Reshaping a minibinder for a bacterial DUF6036 domain-containing protein

The binder covers an exposed strand on its target, a bacterial DUF6036 domain-containing protein, along with neighboring helices and loops. This surface mixes hydrophobic and charged side chains.

Target sequence: MLNRLKDVFESFQKHEVRYIVIGGIAAVLYGVPRATFDLDILIEASPENTQHLLDALLDAGIGTASLTNVDEILSNEITIFKDRVRIDVQTSTPGLRFQDAWNRRTTLEYQGQSFYVVSREDLISSKKAAGRDVDLHDVRLLQLPIKEDDV

Starting 80-residue minibinder: MEFKIEKDGGTFKVEIEFEKDENGRAEANFRYYDEDGDELFKVAYLFPNPNIDLDDEEDVEEIEEEAEEQFDYYYYNYLR

Predicted structure:
């Protein structure tokens, strides 16, 4: 799954996109065992960053980015690019302000590619705010201690 | 197209507008309204296949399911 997103993350780096991976992929990266195929990101909702995002998506072969523009993305809470991979771009998300999450972001690596991920604490807070059964199940798993079971 | 969403005794409406660009790529724009007709939020659903057939039950069901999922996300986070 993450291999199919390498070009996307490389392009985000090249184009200086301010983004944070959230949602199911973030939970999987923290050890929640579930399959997920969608990339969910929270972006800085500024015209400059949104233009960087569109340029990066087009460079990564996400042709559906040509169907929208900066003003349209910023006018919507969510823009879904159902393309060769599915990318859900959120301009806001419950319980989380972008600048605060950005300051607390974690940099993770997978197969030589670095990417920005929401902190474990912020992911827990966001899923509690969402409150669906799957989110609360993820919260329980995310709250497990790191070294509790070495005995 | 449009349909109603019932949640916790409240009735909400989604309007879905389909557009194609000159390159044959397509979008569905979901606009959500409360019972008073005030707009709540918007979602853009962008896909590369322009052949959405409103007479095809599978195509219609996919779009309706997506619109309901996005409403559930919004409702439980902002309205509940």
């Amino acid at each position: 799954m993450l291999n199919r997103l390498k070009d996307v993350f490389e392009s985000f780096q090249k184009h200086e996109v301010r983004y944070i991976v959230i949602g199911g992929i973030a939970a999987v990266l923290y050890g929640v065992p579930r399959a997920t195929f969608d990339l969910d990101i929270l972006i800085e909702a500024s015209p400059e960053n949104t233009q960087h995002l569109l340029d990066a998506l087009l460079d990564a072969g996400i042709g559906t980015a040509s169907l929208t523009n900066v003003d349209e993305i910023l006018s919507n809470e969510i823009t879904i690019f159902k393309d060769r991979v599915r990318i859900d771009v959120q301009t806001s998300t419950p319980g989380l302000r972008f600048q605060d999450a950005w300051n607390r972001r974690t940099t993770l690596e997978y197969q030589g590619q670095s990417f920005y991920v929401v902190s474990r604490e912020d992911l827990i807070s966001s899923k509690k705010a969402a409150g669906r059964d799957v989110d609360l199940h993820d919260v329980r798993l995310l709250q497990l201690p790191i070294k509790e079971d070495d005995v | 197209m449009e349909f109603k969403i019932e949640k916790d005794g409240g009735t909400f409406k989604v309007e879905i507008e389909f557009e194609k660009d000159e390159n044959g790529r397509a979008e569905a724009n979901f606009r959500y309204y409360d019972e008073d007709g005030d707009e709540l939020f918007k979602v853009a659903y962008l896909f590369p296949n322009p052949n959405i057939d409103l007479d095809d039950e599978e195509d219609v069901e996919e779009i309706e399911e997506e619109a309901e999922e996005q409403f559930d996300y919004y409702y439980y986070n902002y309205l509940r």

All structures are computed, and each binding verdict is a prediction from a modeled interface, not a measurement.

At the start, binder strand 4 pairs with the target strand through backbone hydrogen bonds to Glu77, Ile78, Ile80 and Lys82. Binder strand 3 lies by target Leu67, while binder helix 1 reaches target Ile80, Arg86 and Pro94. Each variant is made from, and compared with, the reference, meaning the best design so far. All changes are in the binder.

Q: What do p.Asp21Tyr and p.Ala44Thr do together?

A: Predicted affinity falls sharply. In the reference, Asp21 on strand 2 rests against target Leu67, while Ala44 on strand 4 pairs with target Ile78 and Ile80 and touches Thr79. The variant cannot be placed reliably on the target, so contacts offer no explanation, and neither change can be blamed alone.

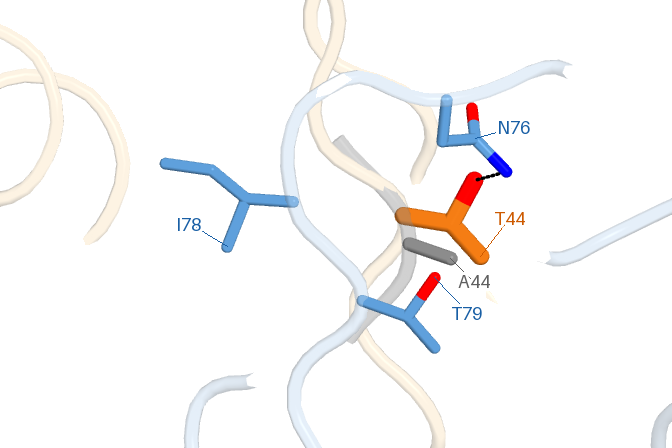
The p.Ala44Thr site with target Asn76, Ile78 and Thr79, showing the old side chain in gray, the new one in orange and target residues in blue. Dashes in these pictures mark polar contacts in a single prediction; the text follows the consensus of the predictions, so the two can differ.

Q: How does p.Ala26Thr on strand 3 fare?

A: Predicted affinity is essentially unchanged, and the reference stays. Alanine and threonine both just graze target Leu67, which suggests that the extra bulk finds little to engage.

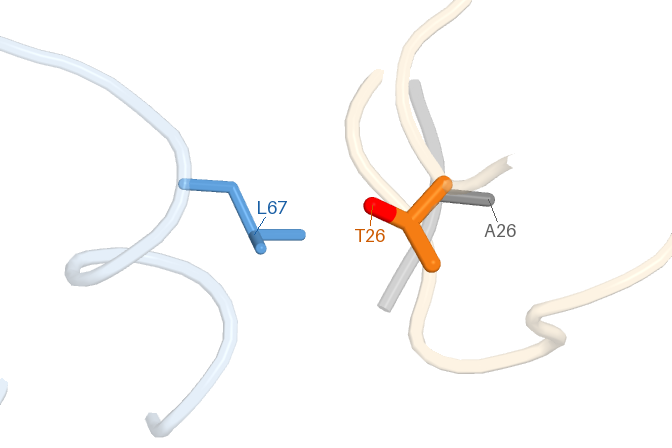
The p.Ala26Thr change beside target Leu67.

Q: What follows from p.Lys42Gln on strand 4?

A: The variant is a poorer predicted binder. Glutamine keeps the backbone hydrogen bonds to target Glu77, and binder Pro48 gains contact with target Lys82, so the contacts do not explain the loss. Removing a positive charge near the acidic Glu77 is one possible cause.

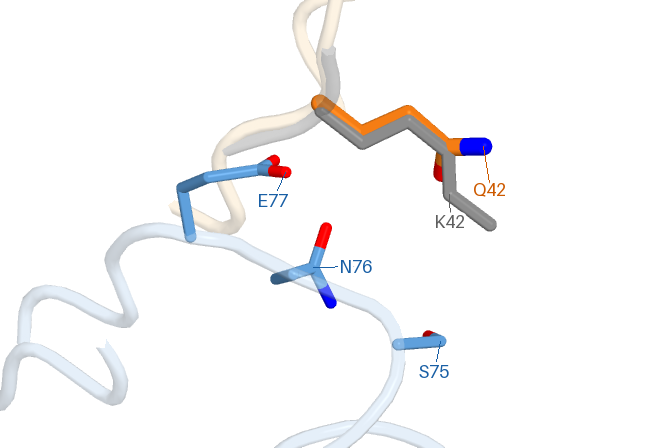
The p.Lys42Gln change with target Ser75, Asn76 and Glu77.

Q: And p.Phe41Asn, next door on the same strand?

A: Predicted affinity decreases. Phenylalanine lies against target Glu77, whereas the smaller, polar asparagine hardly reaches it. A new contact between binder Tyr76 and target Arg132 apparently does not make up for the missing ring.

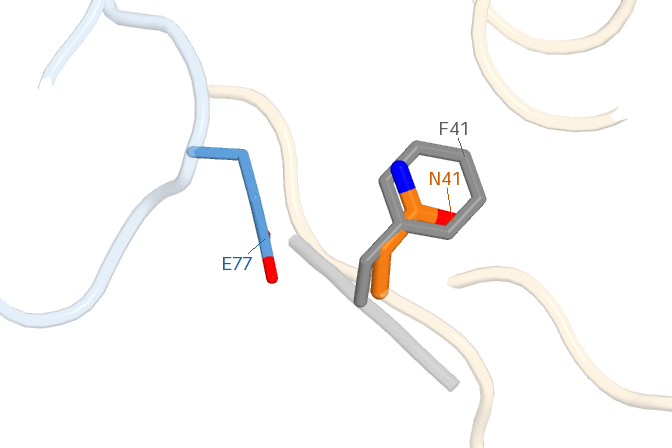
The p.Phe41Asn change beside target Glu77.

Q: What about p.Phe41Glu?

A: This is also a predicted loss. Glutamate touches target Glu77 as phenylalanine does, but it brings two negative charges together, which is probably unfavorable.

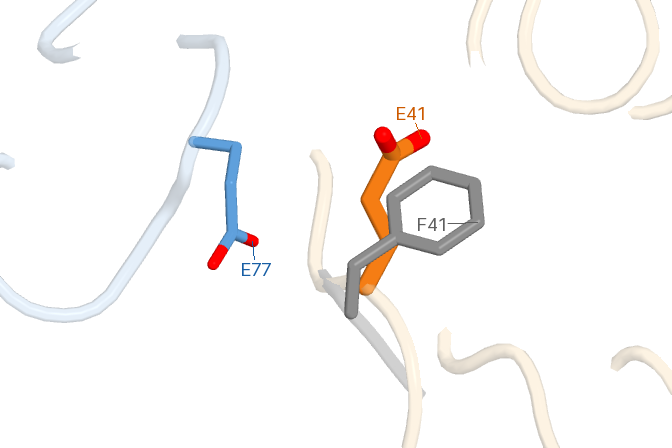
Target Glu77 and the p.Phe41Glu change.

Q: How does p.Phe41Ile combine with p.Glu66Leu in helix 1?

A: Predicted affinity is lower. Ile41 still meets target Glu77, but Leu66 gives up glutamate's contact with target Ile80 and its salt bridge to Arg86. Binder Val43 and Ala44 lose their packing against target Ile80 and Thr79, respectively, although binder Pro48 now meets target Lys82. Either change could be responsible.

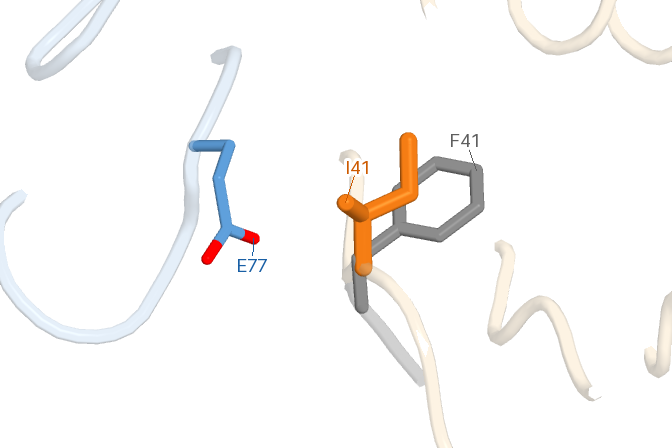
The p.Phe41Ile site next to target Glu77.

Q: What does p.Glu66Val do alone?

A: Predicted affinity holds about level, and the change is not kept. Valine only brushes target Ile80 and cannot form the salt bridge to target Arg86. Binder Glu69 forms one instead, so a nearby acid may be covering for the missing one.

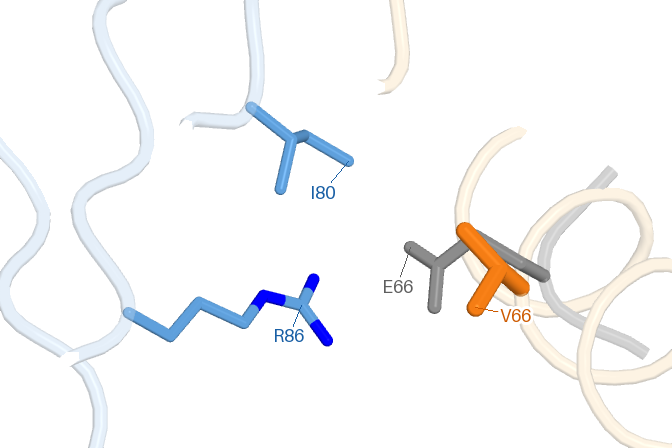
The p.Glu66Val change with target Ile80 and Arg86.

Q: What happens with p.Glu62Gly and p.Glu66Asp, both in helix 1?

A: The pair brings a large predicted loss. Position 62 loses its faint contact with target Lys82. Asp66 merely skims that lysine, leaving target Ile80 and Arg86. Binder Ala44 also loses target Thr79, though binder Tyr45 and Tyr76 pick up target Arg86 and Arg132. Aspartate may be too short for the salt bridge, and glycine may loosen the helix, but their effects cannot be separated.

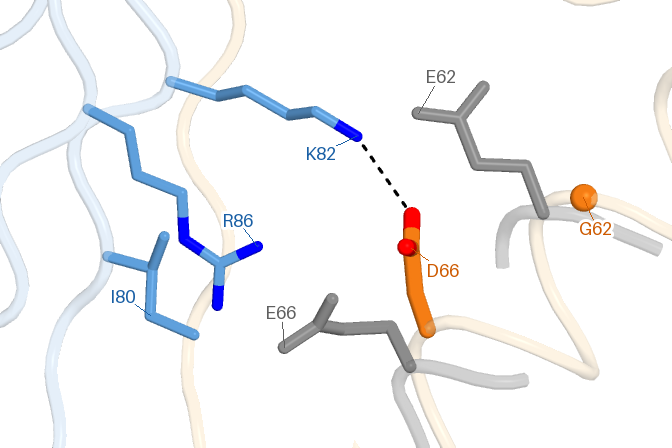
The p.Glu66Asp and p.Glu62Gly changes with target Ile80, Lys82 and Arg86.

Q: How does p.Arg25Lys on strand 3 compare?

A: There is no clear shift in predicted affinity, so arginine stays. Lysine retains the hydrogen bond to target Ser66 and the contact with Leu67, losing only Gly63. Either long, basic side chain seems to serve.

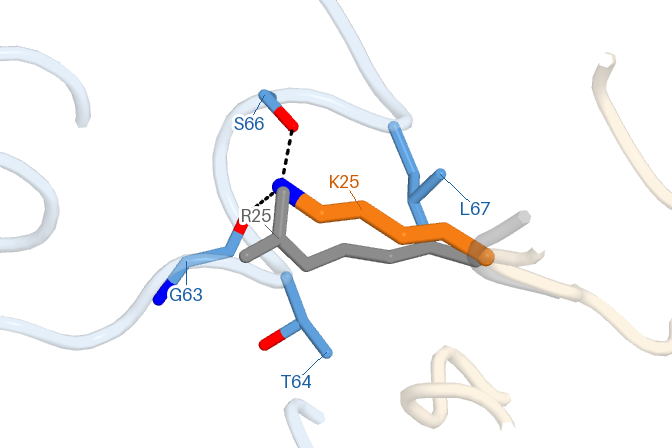
The p.Arg25Lys change with target Gly63, Thr64, Ser66 and Leu67.

Q: What comes of p.Glu66Tyr with p.Tyr78Val, further along helix 1?

A: This variant is a much poorer predicted binder. Tyr66 lies against target Ile80 and Arg86 and trades the salt bridge for hydrogen bonds to Arg86 and Asp88. Val78 loses tyrosine's contact with target Pro94. Binder Val43 and Gln70 also come away from target Ile80, and binder Tyr73 loses its hydrogen bond to target Gln90. The new ring may crowd its neighbors, or the missing ring may matter more.

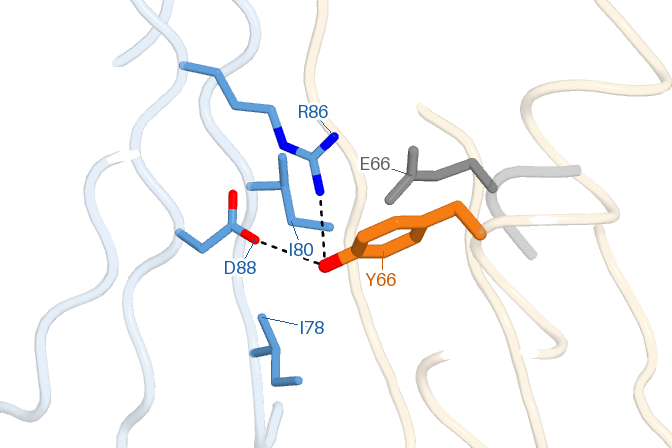
The p.Glu66Tyr site among target Ile78, Ile80, Arg86 and Asp88.

Q: What is the effect of p.Glu66Lys?

A: Predicted affinity falls steeply. No dependable bound arrangement emerges, so the new contacts are unknown. Because the original glutamate pairs with target Arg86, repulsion between lysine and that arginine is a reasonable inference.

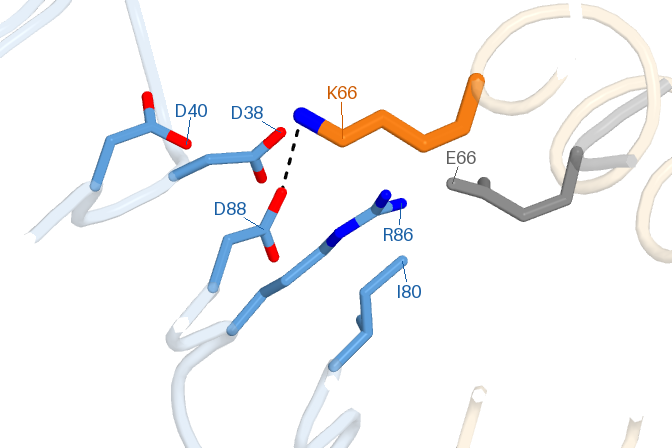
The p.Glu66Lys change with target Asp38, Asp40, Ile80, Arg86 and Asp88.

Q: Where does p.Glu27Pro on strand 3 lead?

A: Predicted affinity is about the same, and the starting design remains the reference. Glu27 sits near another negative charge, target Glu72. Proline removes that pairing but makes no lasting target contact, while binder Tyr76 gains target Arg132. Any relief may be offset by proline's poor fit in a strand.

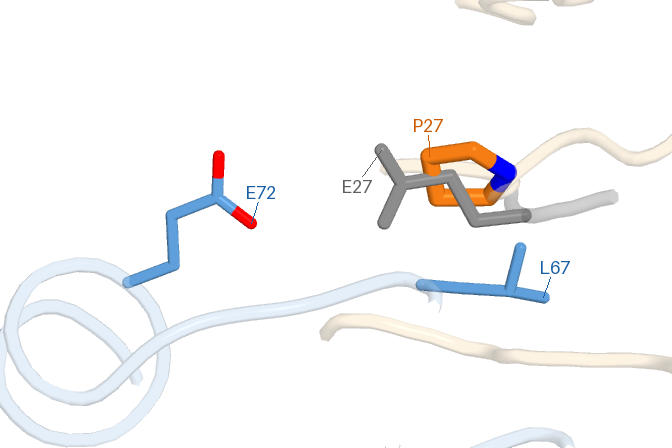
The p.Glu27Pro change with target Leu67 and Glu72.

Q: What does p.Pro48Asn on strand 4 do?

A: Predicted affinity rises, and this variant becomes the reference. Proline rests on target Thr64, whereas asparagine lightly touches Thr64, Lys82 and Asp83. Binder Tyr45 gains a hydrogen bond to target Lys82 and binder Tyr76 meets target Arg132, while binder Arg25 loses its bond to target Ser66. A more flexible, polar residue may help this end of the paired strands settle.

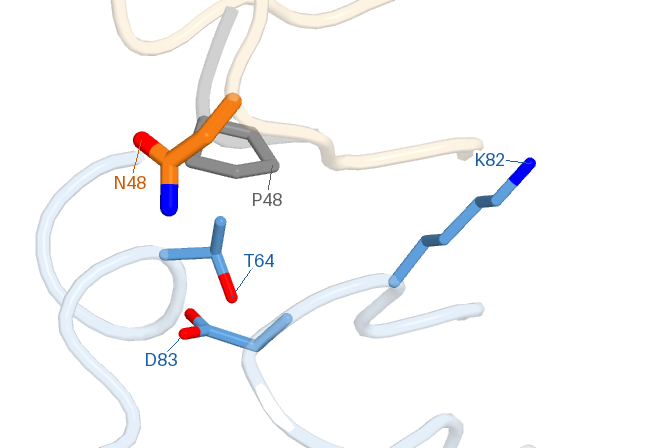
The p.Pro48Asn change with target Thr64, Lys82 and Asp83.

Q: How do p.Glu66Ala and p.Asn77Arg in helix 1 fare together?

A: They leave predicted affinity roughly where it is, and neither is kept. Ala66 loses the salt bridge to target Arg86, and binder Glu69 again takes it over. Arg77 keeps asparagine's contacts with target Pro94 and Ala130 and adds hydrogen bonds to Thr93 and Ser126. Binder Tyr73 gains packing against target Gln90, while binder Tyr76 leaves target Arg132. These gains and losses may cancel.

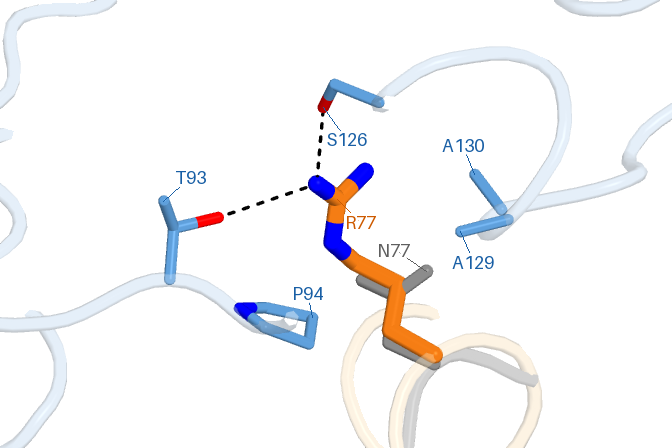
The p.Asn77Arg site with target Thr93, Pro94, Ser126, Ala129 and Ala130.

Q: What about p.Glu27Lys?

A: The variant is a better predicted binder, and the change joins Asn48 in the reference. Where glutamate faces target Glu72 with a like charge, lysine forms a salt bridge, and it also hydrogen-bonds to the backbone of target Leu67. Given the neutral result with proline, creating an attraction seems to matter beyond removing the repulsion.

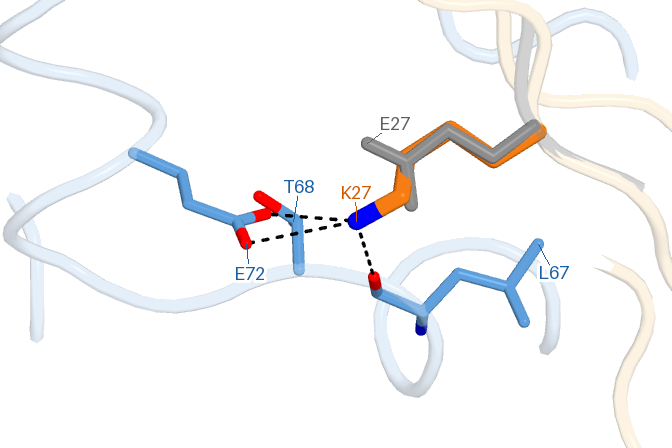
The p.Glu27Lys change with target Leu67, Thr68 and Glu72.

Q: What results from p.Phe3Met on strand 1 with p.Ala44Ser on strand 4?

A: Predicted affinity increases, and both changes are kept. Neither residue at position 3 holds a target contact. Ser44 preserves alanine's backbone bonds to target Ile78 and Ile80 and its contact with Thr79. Elsewhere, target Glu72 gains packing from binder Lys27 and a hydrogen bond from binder Asn29, and binder Tyr78 settles against target Pro94. Binder Arg25 loses target Thr64, and binder Leu46 loses target Leu67 and Thr79. The benefit may come from a small shift in fit, and neither change can be credited alone.

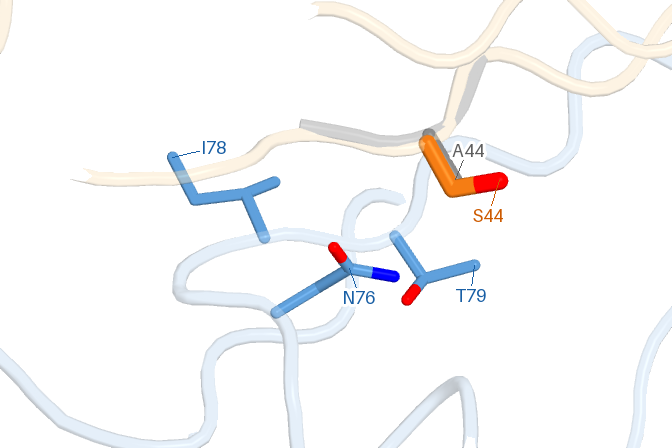
The p.Ala44Ser site with target Asn76, Ile78 and Thr79.

The best design overall carries p.Phe3Met, p.Glu27Lys, p.Ala44Ser and p.Pro48Asn. Its predicted affinity is far higher than that of the start, and its interface is modeled with confidence.

Final sequence: MEMKIEKDGGTFKVEIEFEKDENGRAKANFRYYDEDGDELFKVSYLFNNPNIDLDDEEDVEEIEEEAEEQFDYYYYNYLR

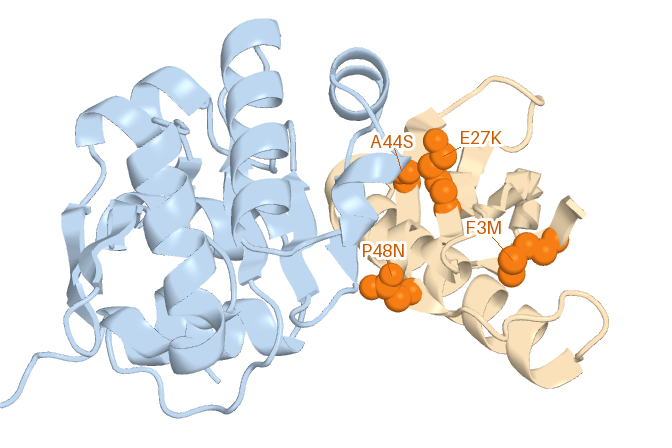
The whole final complex, with the target pale blue, the binder pale orange and side chains that differ from the start as orange spheres.

Against this target, the predictions favor a binder strand whose positions 42, 44 and 46 pair with the target backbone, while Val43, Tyr45 and Leu46 cover the hydrophobic target residues Ile78, Ile80 and Phe81. Near target Glu77, they prefer binder Phe41 and Lys42 to the replacements tried. Small alanine or serine suits position 44, and asparagine is preferred to proline at 48, where it ends up hydrogen-bonded to target Asp83.

On either side of that strand, the predictions favor complementary charges: lysine at binder position 27 for target Glu72, and glutamate at 66, or apparently 69, for target Arg86. Arginine or lysine serves at 25, and binder Tyr73, Tyr76 and Tyr78 supply aromatic packing against target Ile78, Arg132 and Pro94. The predictions argue against lysine at 66 and asparagine or glutamate at 41. Tyrosine at 21 or 66, threonine at 44, glycine at 62, aspartate at 66 and valine at 78 call for caution, although their large predicted losses arise only in paired changes.